# A nanobody against the UPF0260 protein E5163_00585

This site on E5163_00585, a UPF0260 protein from Pseudomonadota, poses a mixed chemical problem. Its loops and helices present greasy side chains, exposed backbone and charges of both signs, so a binder must cover hydrophobic surface without stranding polar groups.

Target sequence: MAADKPFYETKSLAQMSAHEWESLCDGCGKCCVLLLQDPEEEGGTVWRTDVGCRLLDLTTVRCSDYRNRHARVPGCVKLSPDNVGTLDWMPKTCAYRLIHEGKPLPDWHPLKTGDPDSTRKAGMSVHGRLVSERDLDEQEIEDRIVGENR

Starting nanobody: QVQLVESGGGLVQAGGSLRLSCAASRRIFINYAYAWFRQAPGKEREFVAKIKWLDGSTTYGDSVKGRFTISRDNAEYLVYLQMDSLKPEDTAVYYCAALGFSYDTTRAEDFYYWGQGTQVTVSS

A model of the two together, with the target as the first chain:
Amino acid sequence: MAADKPFYETKSLAQMSAHEWESLCDGCGKCCVLLLQDPEEEGGTVWRTDVGCRLLDLTTVRCSDYRNRHARVPGCVKLSPDNVGTLDWMPKTCAYRLIHEGKPLPDWHPLKTGDPDSTRKAGMSVHGRLVSERDLDEQEIEDRIVGENR
Amino acid sequence: QVQLVESGGGLVQAGGSLRLSCAASRRIFINYAYAWFRQAPGKEREFVAKIKWLDGSTTYGDSVKGRFTISRDNAEYLVYLQMDSLKPEDTAVYYCAALGFSYDTTRAEDFYYWGQGTQVTVSS
Repeated sequence: MAADKPFYETKSLAQMSAHEWESLCDGCGKCCVLLLQDPEEEGGTVWRTDVGCRLLDLTTVRCSDYRNRHARVPGCVKLSPDNVGTLDWMPKTCAYRLIHEGKPLPDWHPLKTGDPDSTRKAGMSVHGRLVSERDLDEQEIEDRIVGENR
Repeated sequence: QVQLVESGGGLVQAGGSLRLSCAASRRIFINYAYAWFRQAPGKEREFVAKIKWLDGSTTYGDSVKGRFTISRDNAEYLVYLQMDSLKPEDTAVYYCAALGFSYDTTRAEDFYYWGQGTQVTVSS
């Protein structure tokens, strides 16, 4: 018999339940770090730093106040099916971006592995490479660029 | 290093309008909020308006609500302050500032980057 296909292969983002929607996040933490863009560069590259949001637990790479994060953090964008396609600063491995673009989840995604730590084990998480913004002065931030936000 | 550069200040009659602009001279922090503050002689810096870059949401100081509008130009990476119905009490040096990723605030000490300021003088 044919096995039922998982929701992330059959549903658009708009068709997903709240539970399905929340399960898509791979826990990579790349949207919870400070991002830079060169305003004079046409189609400017988005650069990622290792400076984490004040609410980000640096050990678990999880938000310490997930419920209130949008009220507390100016850079925290509430994702929706309507806005994912406009957020070109999101990492290319983000499950929400991949599903929006009609692409498969990576083999290391927790939904495919059944392992909640598989993103970290695959080296796709910001885990272990962060400093908190509350521990830096503004001059140090530019020294913290680690690469493009892929 | 990120530098913020204000322009558009000047002398204007009471009841008039000015538009201030703020440009980054290097890289812009896209998940920051950007704000205008002002400082009149002998006074502390006062919060004027703030805009979150990513979603465009705004906050205004009580003394300017309904008269001033903060906005952004995503394509040019500019922040504007449209100041209408200007009063002599609006006379001040206006500063552009950037607030980091941390939390929502209107206190000047929480902003990381500051411009040099632009003078606005409103004559009666």

Numbering runs sequentially along each chain, without an antibody scheme. All structures and outcomes here are computed rather than measured. Each round modifies the baseline, the best design so far.

## Round 1: N31F + Y112N

N31F + Y112N sharply reduces predicted binding. In the baseline, CDR1 Asn31 hydrogen-bonds to the backbone of target Val33 and Leu35, and CDR3 Tyr112 rests against target Glu138. The variant has no reliable pose. Phenylalanine cannot make those side-chain bonds, though either change could be responsible.

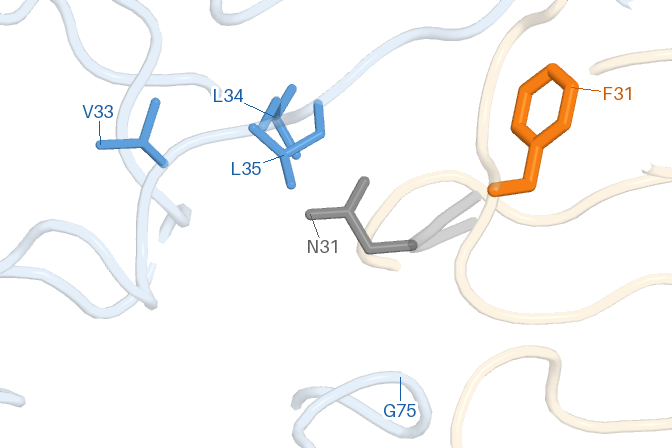
N31F beside target Val33, Leu34, Leu35 and Gly75, with the old side chain gray, the new one orange and target residues blue. Here and below, any dashes link polar atoms that lie close in one sampled model; the text goes by what most predictions agree on, which may be fewer bonds.

## Round 2: Y32N + Y112L

Predicted binding improves with Y32N + Y112L, which becomes the baseline. Binder position 32 trades packing on target Leu34 for a glancing contact with Pro74 and Gly75, while Leu112 finds no lasting partner. These sparser contacts do not explain the gain.

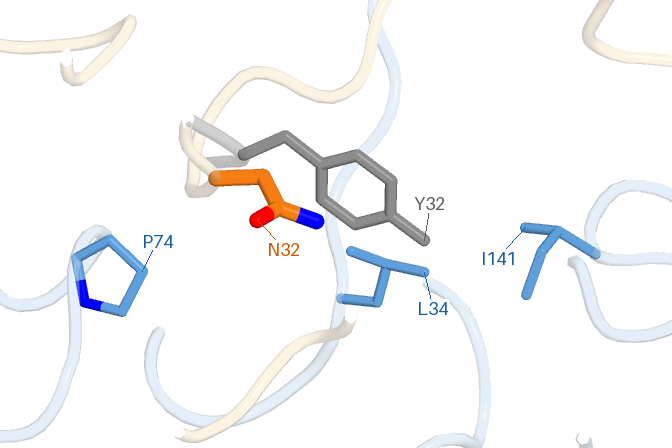
Y32N with target Leu34, Pro74 and Ile141.

## Round 3: I28F + N32K + Y103D + L112R

Together, I28F + N32K + Y103D + L112R improve predicted binding, and all are kept. In CDR1, Phe28 retains the backbone hydrogen bond to target Gln37 and adds packing on Pro39. In CDR3, Tyr103 lay against target Arg54, whereas Asp103 forms salt bridges with both Arg54 and Arg72. Binder Lys32 and Arg112 only graze the target. The charge pairing is attractive, but no single change can be credited.

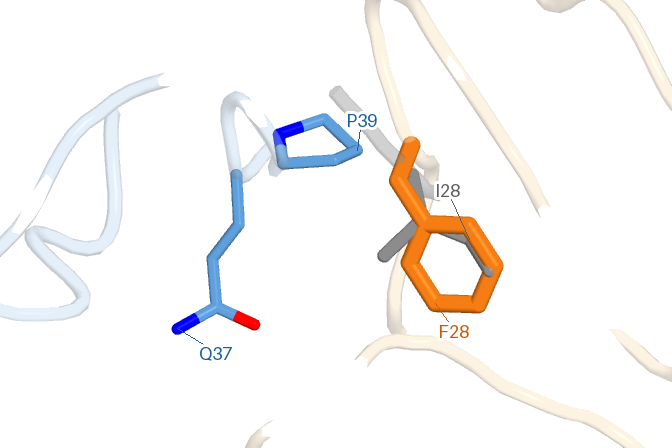
I28F with target Gln37 and Pro39.

## Round 4: D103S

D103S greatly reduces predicted binding and leaves no dependable pose. Serine has neither aspartate's charge nor the earlier tyrosine's packing surface, so it probably offers target Arg54 and Arg72 too little.

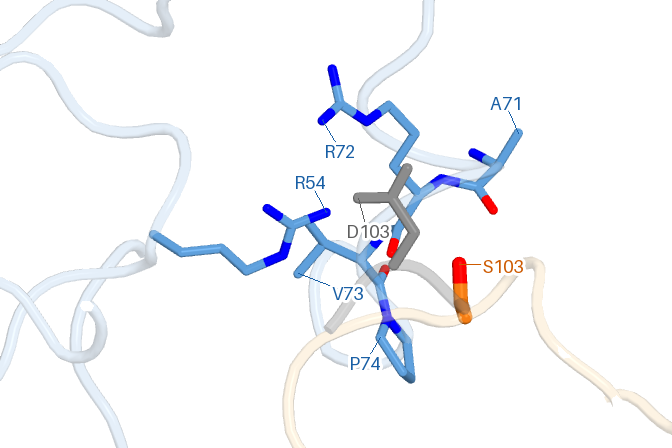
D103S laid onto the baseline pose, near target Arg54 and Arg72.

## Round 5: R27I

With R27I, predicted binding improves and the baseline advances. CDR1 Arg27 lay against target Glu142; isoleucine keeps that contact and also reaches Leu36, plausibly extending the hydrophobic cover. Elsewhere, binder Phe101 gains packing on target Leu136, and binder Arg112 a salt bridge with Glu138.

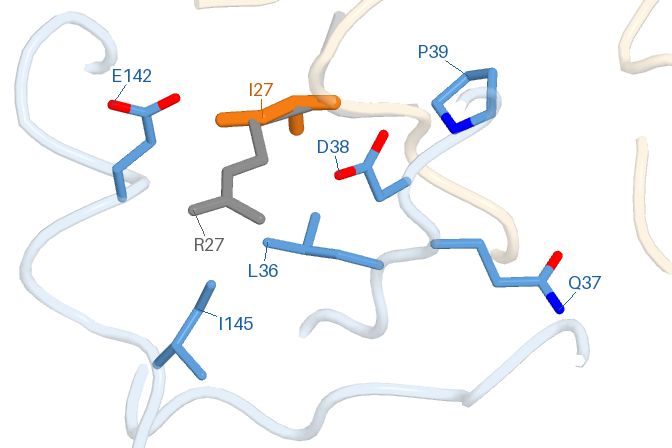
R27I with target Leu36 and Glu142.

## Round 6: K32E + R112E

K32E + R112E reduces predicted binding steeply. In the current baseline, binder Lys32 lies against target Leu34 and pairs with Glu133, while binder Arg112 pairs with Glu138. Reversing both charges likely turns attraction into repulsion, and no convincing pose emerges.

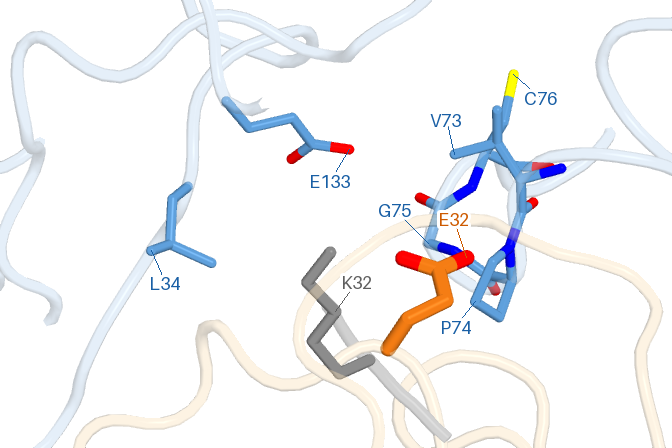
K32E laid onto the baseline pose, near target Leu34 and Glu133.

## Round 7: K32T + R112N

Predicted binding is also much reduced by K32T + R112N, again without a reliable pose. Neutral side chains avoid repulsion but cannot replace the salt bridges to target Glu133 and Glu138. Earlier baselines were neutral at both positions, so the charges' value may depend on their surroundings.

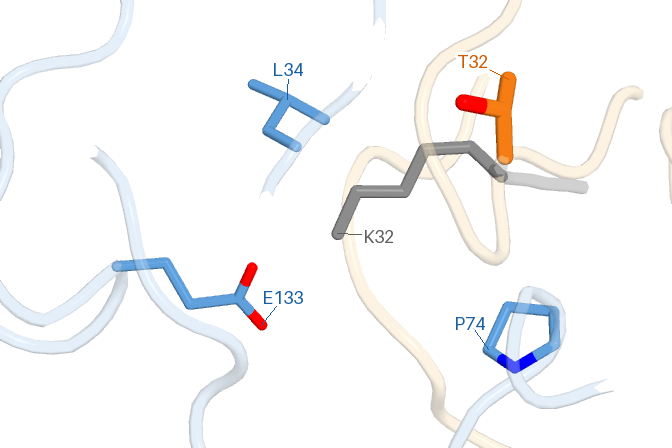
K32T laid onto the baseline pose, near target Leu34, Pro74 and Glu133.

## Round 8: F29M + D55E

F29M + D55E improves predicted binding and is carried forward. CDR1 Met29 covers target Leu34, Leu36 and Ile141, as phenylalanine did, while CDR2 Glu55 loosens aspartate's contact with target Val77. Binder Ile27 and Ile30 gain packing on target Ile141 and Trp89, respectively, although binder Arg112 loses its salt bridge. Flexible methionine may let CDR1 settle better, but its effect is not isolated.

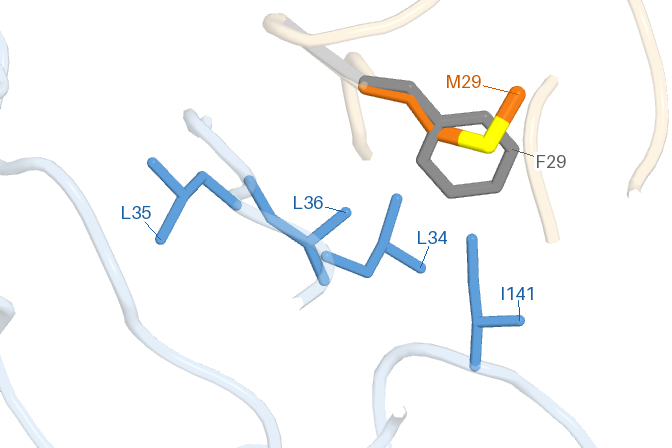
F29M with target Leu34, Leu36 and Ile141.

## Round 9: S102E + D103Q

A large reduction in predicted binding follows S102E + D103Q. CDR3 Ser102 only brushed the target, whereas Glu102 forms salt bridges with target Arg54 and Arg134. Binder Gln103, however, loses both of aspartate's bridges and merely skims Arg72. Moving the negative charge one position along apparently does not compensate.

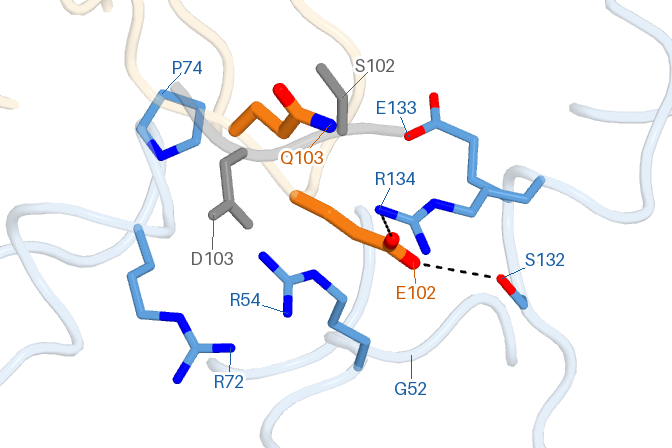
S102E + D103Q with target Arg54, Arg72 and Arg134.

## Round 10: S102N

S102N reduces predicted binding. Like serine, asparagine only grazes target Arg54 and Arg72, and it also brushes Pro74. Binder Met29 loses its contact with target Ile141, hinting that the larger side chain shifts the fit.

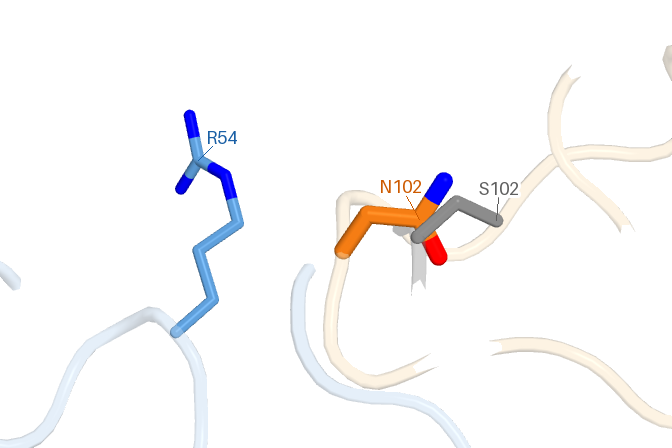
S102N beside target Arg54.

## Round 11: N31H

N31H leaves predicted binding greatly reduced. Besides bonding to target Val33 and Leu35, binder Asn31 now nestles against Gly75, with a hydrogen bond between their backbones. Histidine is polar too, yet gives no dependable pose, suggesting that size and geometry matter.

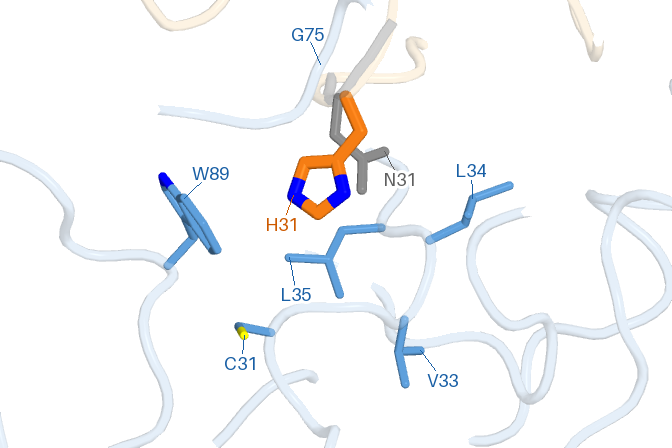
N31H with target Val33, Leu35 and Gly75.

## Round 12: I30E + N31F

Under I30E + N31F, predicted binding is heavily reduced. Binder Ile30 bonds backbone to backbone with target Leu35 and fits against Leu35, Gln37, Val46 and Trp89. Glutamate brings charge to this largely greasy patch, while phenylalanine removes the amide of binder Asn31. Either could explain why no credible pose remains.

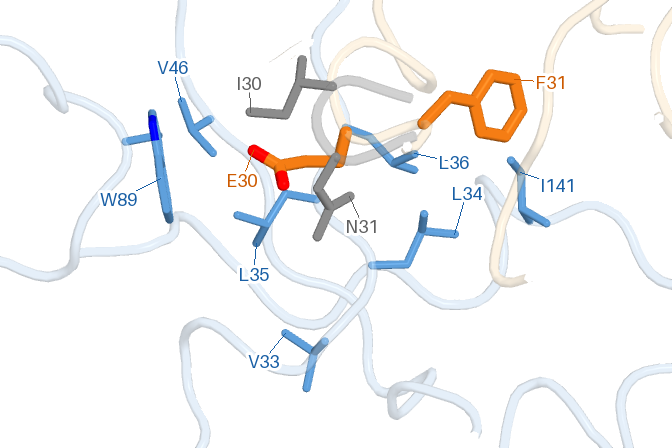
I30E + N31F laid onto the baseline pose, near target Leu35, Val46 and Trp89.

## Round 13: F101L + D103T

F101L + D103T markedly reduces predicted binding. CDR3 Phe101 covers target Glu133 and Leu136 and makes a backbone hydrogen bond to Arg54; leucine keeps only the Glu133 contact. Binder Thr103 forfeits both salt bridges. Lost packing and lost charge may each contribute.

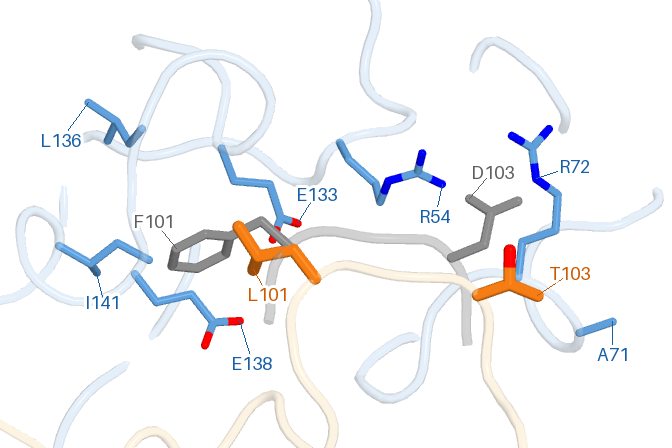
F101L + D103T with target Arg54, Arg72, Glu133 and Leu136.

## Round 14: F28L + N31P + D104N + Y113A

Predicted binding is severely reduced by F28L + N31P + D104N + Y113A, with no trustworthy pose. In the baseline, binder Phe28 covers target Pro39, Asp104 bonds backbone to backbone with target Arg72, and Tyr113 grazes target Ile141. Proline at binder position 31 lacks both asparagine's amide and a backbone NH, making it a likely but unproven culprit.

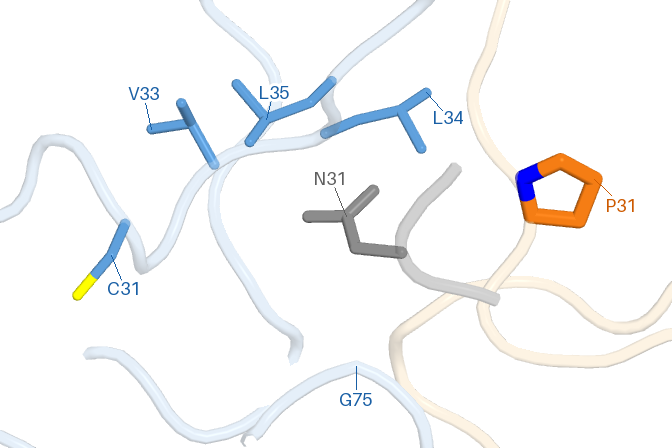
N31P laid onto the baseline pose, near target Val33, Leu35 and Gly75.

## Round 15: N31Y

N31Y strongly reduces predicted binding, and no reliable pose is found. Tyrosine can form hydrogen bonds, but its hydroxyl sits beyond a bulky ring, probably misplaced for the backbone of target Val33 and Leu35.

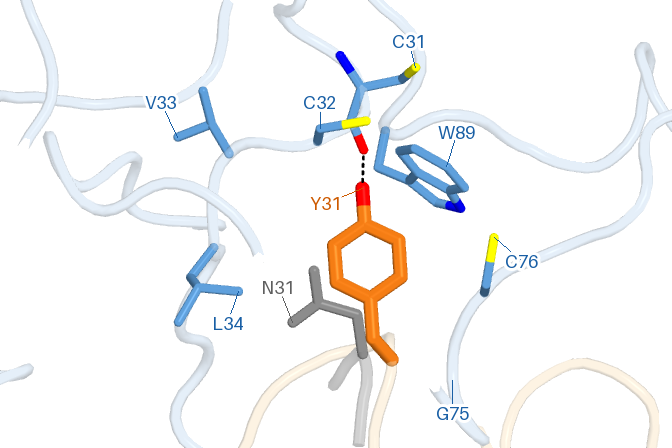
N31Y with target Val33, Leu34, Gly75 and Trp89.

## Round 16: F28Y

F28Y reduces predicted binding by a wide margin. Binder Tyr28 leaves target Gln37 and Pro39 for Leu36 and Ile141. Binder Ile27 and Met29 lose target Ile141, and Ile30 loses Trp89. One added hydroxyl appears to displace CDR1, though the contacts do not reveal why.

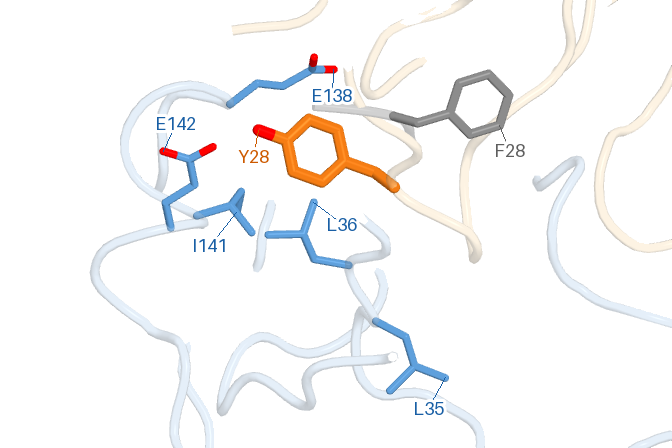
F28Y near target Leu36 and Ile141, with the old binder laid onto the new pose.

## The resulting design

The best design comes from round 8. It carries R27I + I28F + F29M + Y32K + D55E + Y103D + Y112R, with a confidently modelled interface and predicted binding greatly improved over the start.

Final nanobody: QVQLVESGGGLVQAGGSLRLSCAASRIFMINKAYAWFRQAPGKEREFVAKIKWLEGSTTYGDSVKGRFTISRDNAEYLVYLQMDSLKPEDTAVYYCAALGFSDDTTRAEDFRYWGQGTQVTVSS

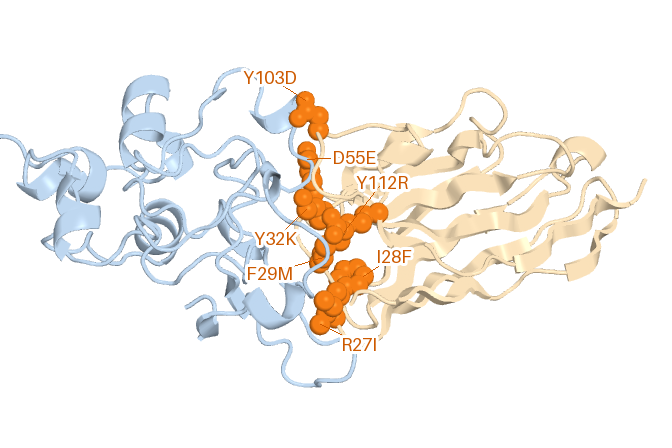
The final complex, with the target pale blue, the binder pale orange and side chains that differ from the start as orange spheres.

## What this target wants

The predictions favor a CDR1 that pairs with the target's backbone from Val33 to Gln37. Binder positions 27 to 30 suit hydrophobic side chains covering target Leu34, Leu36, Pro39, Val46, Trp89 and Ile141. Position 31 favors asparagine's compact amide.

In CDR3, they favor aspartate at 103 between target Arg54 and Arg72, a small serine at 102 and, less certainly, phenylalanine at 101. Lys32 in CDR1 and Arg112 suit the acidic surface around target Glu133 and Glu138, although neither is tested alone.

The predictions argue against rings at binder position 31, tyrosine at 28, replacing Asp103 with a small or medium neutral residue, and acidic side chains at 32 and 112 together.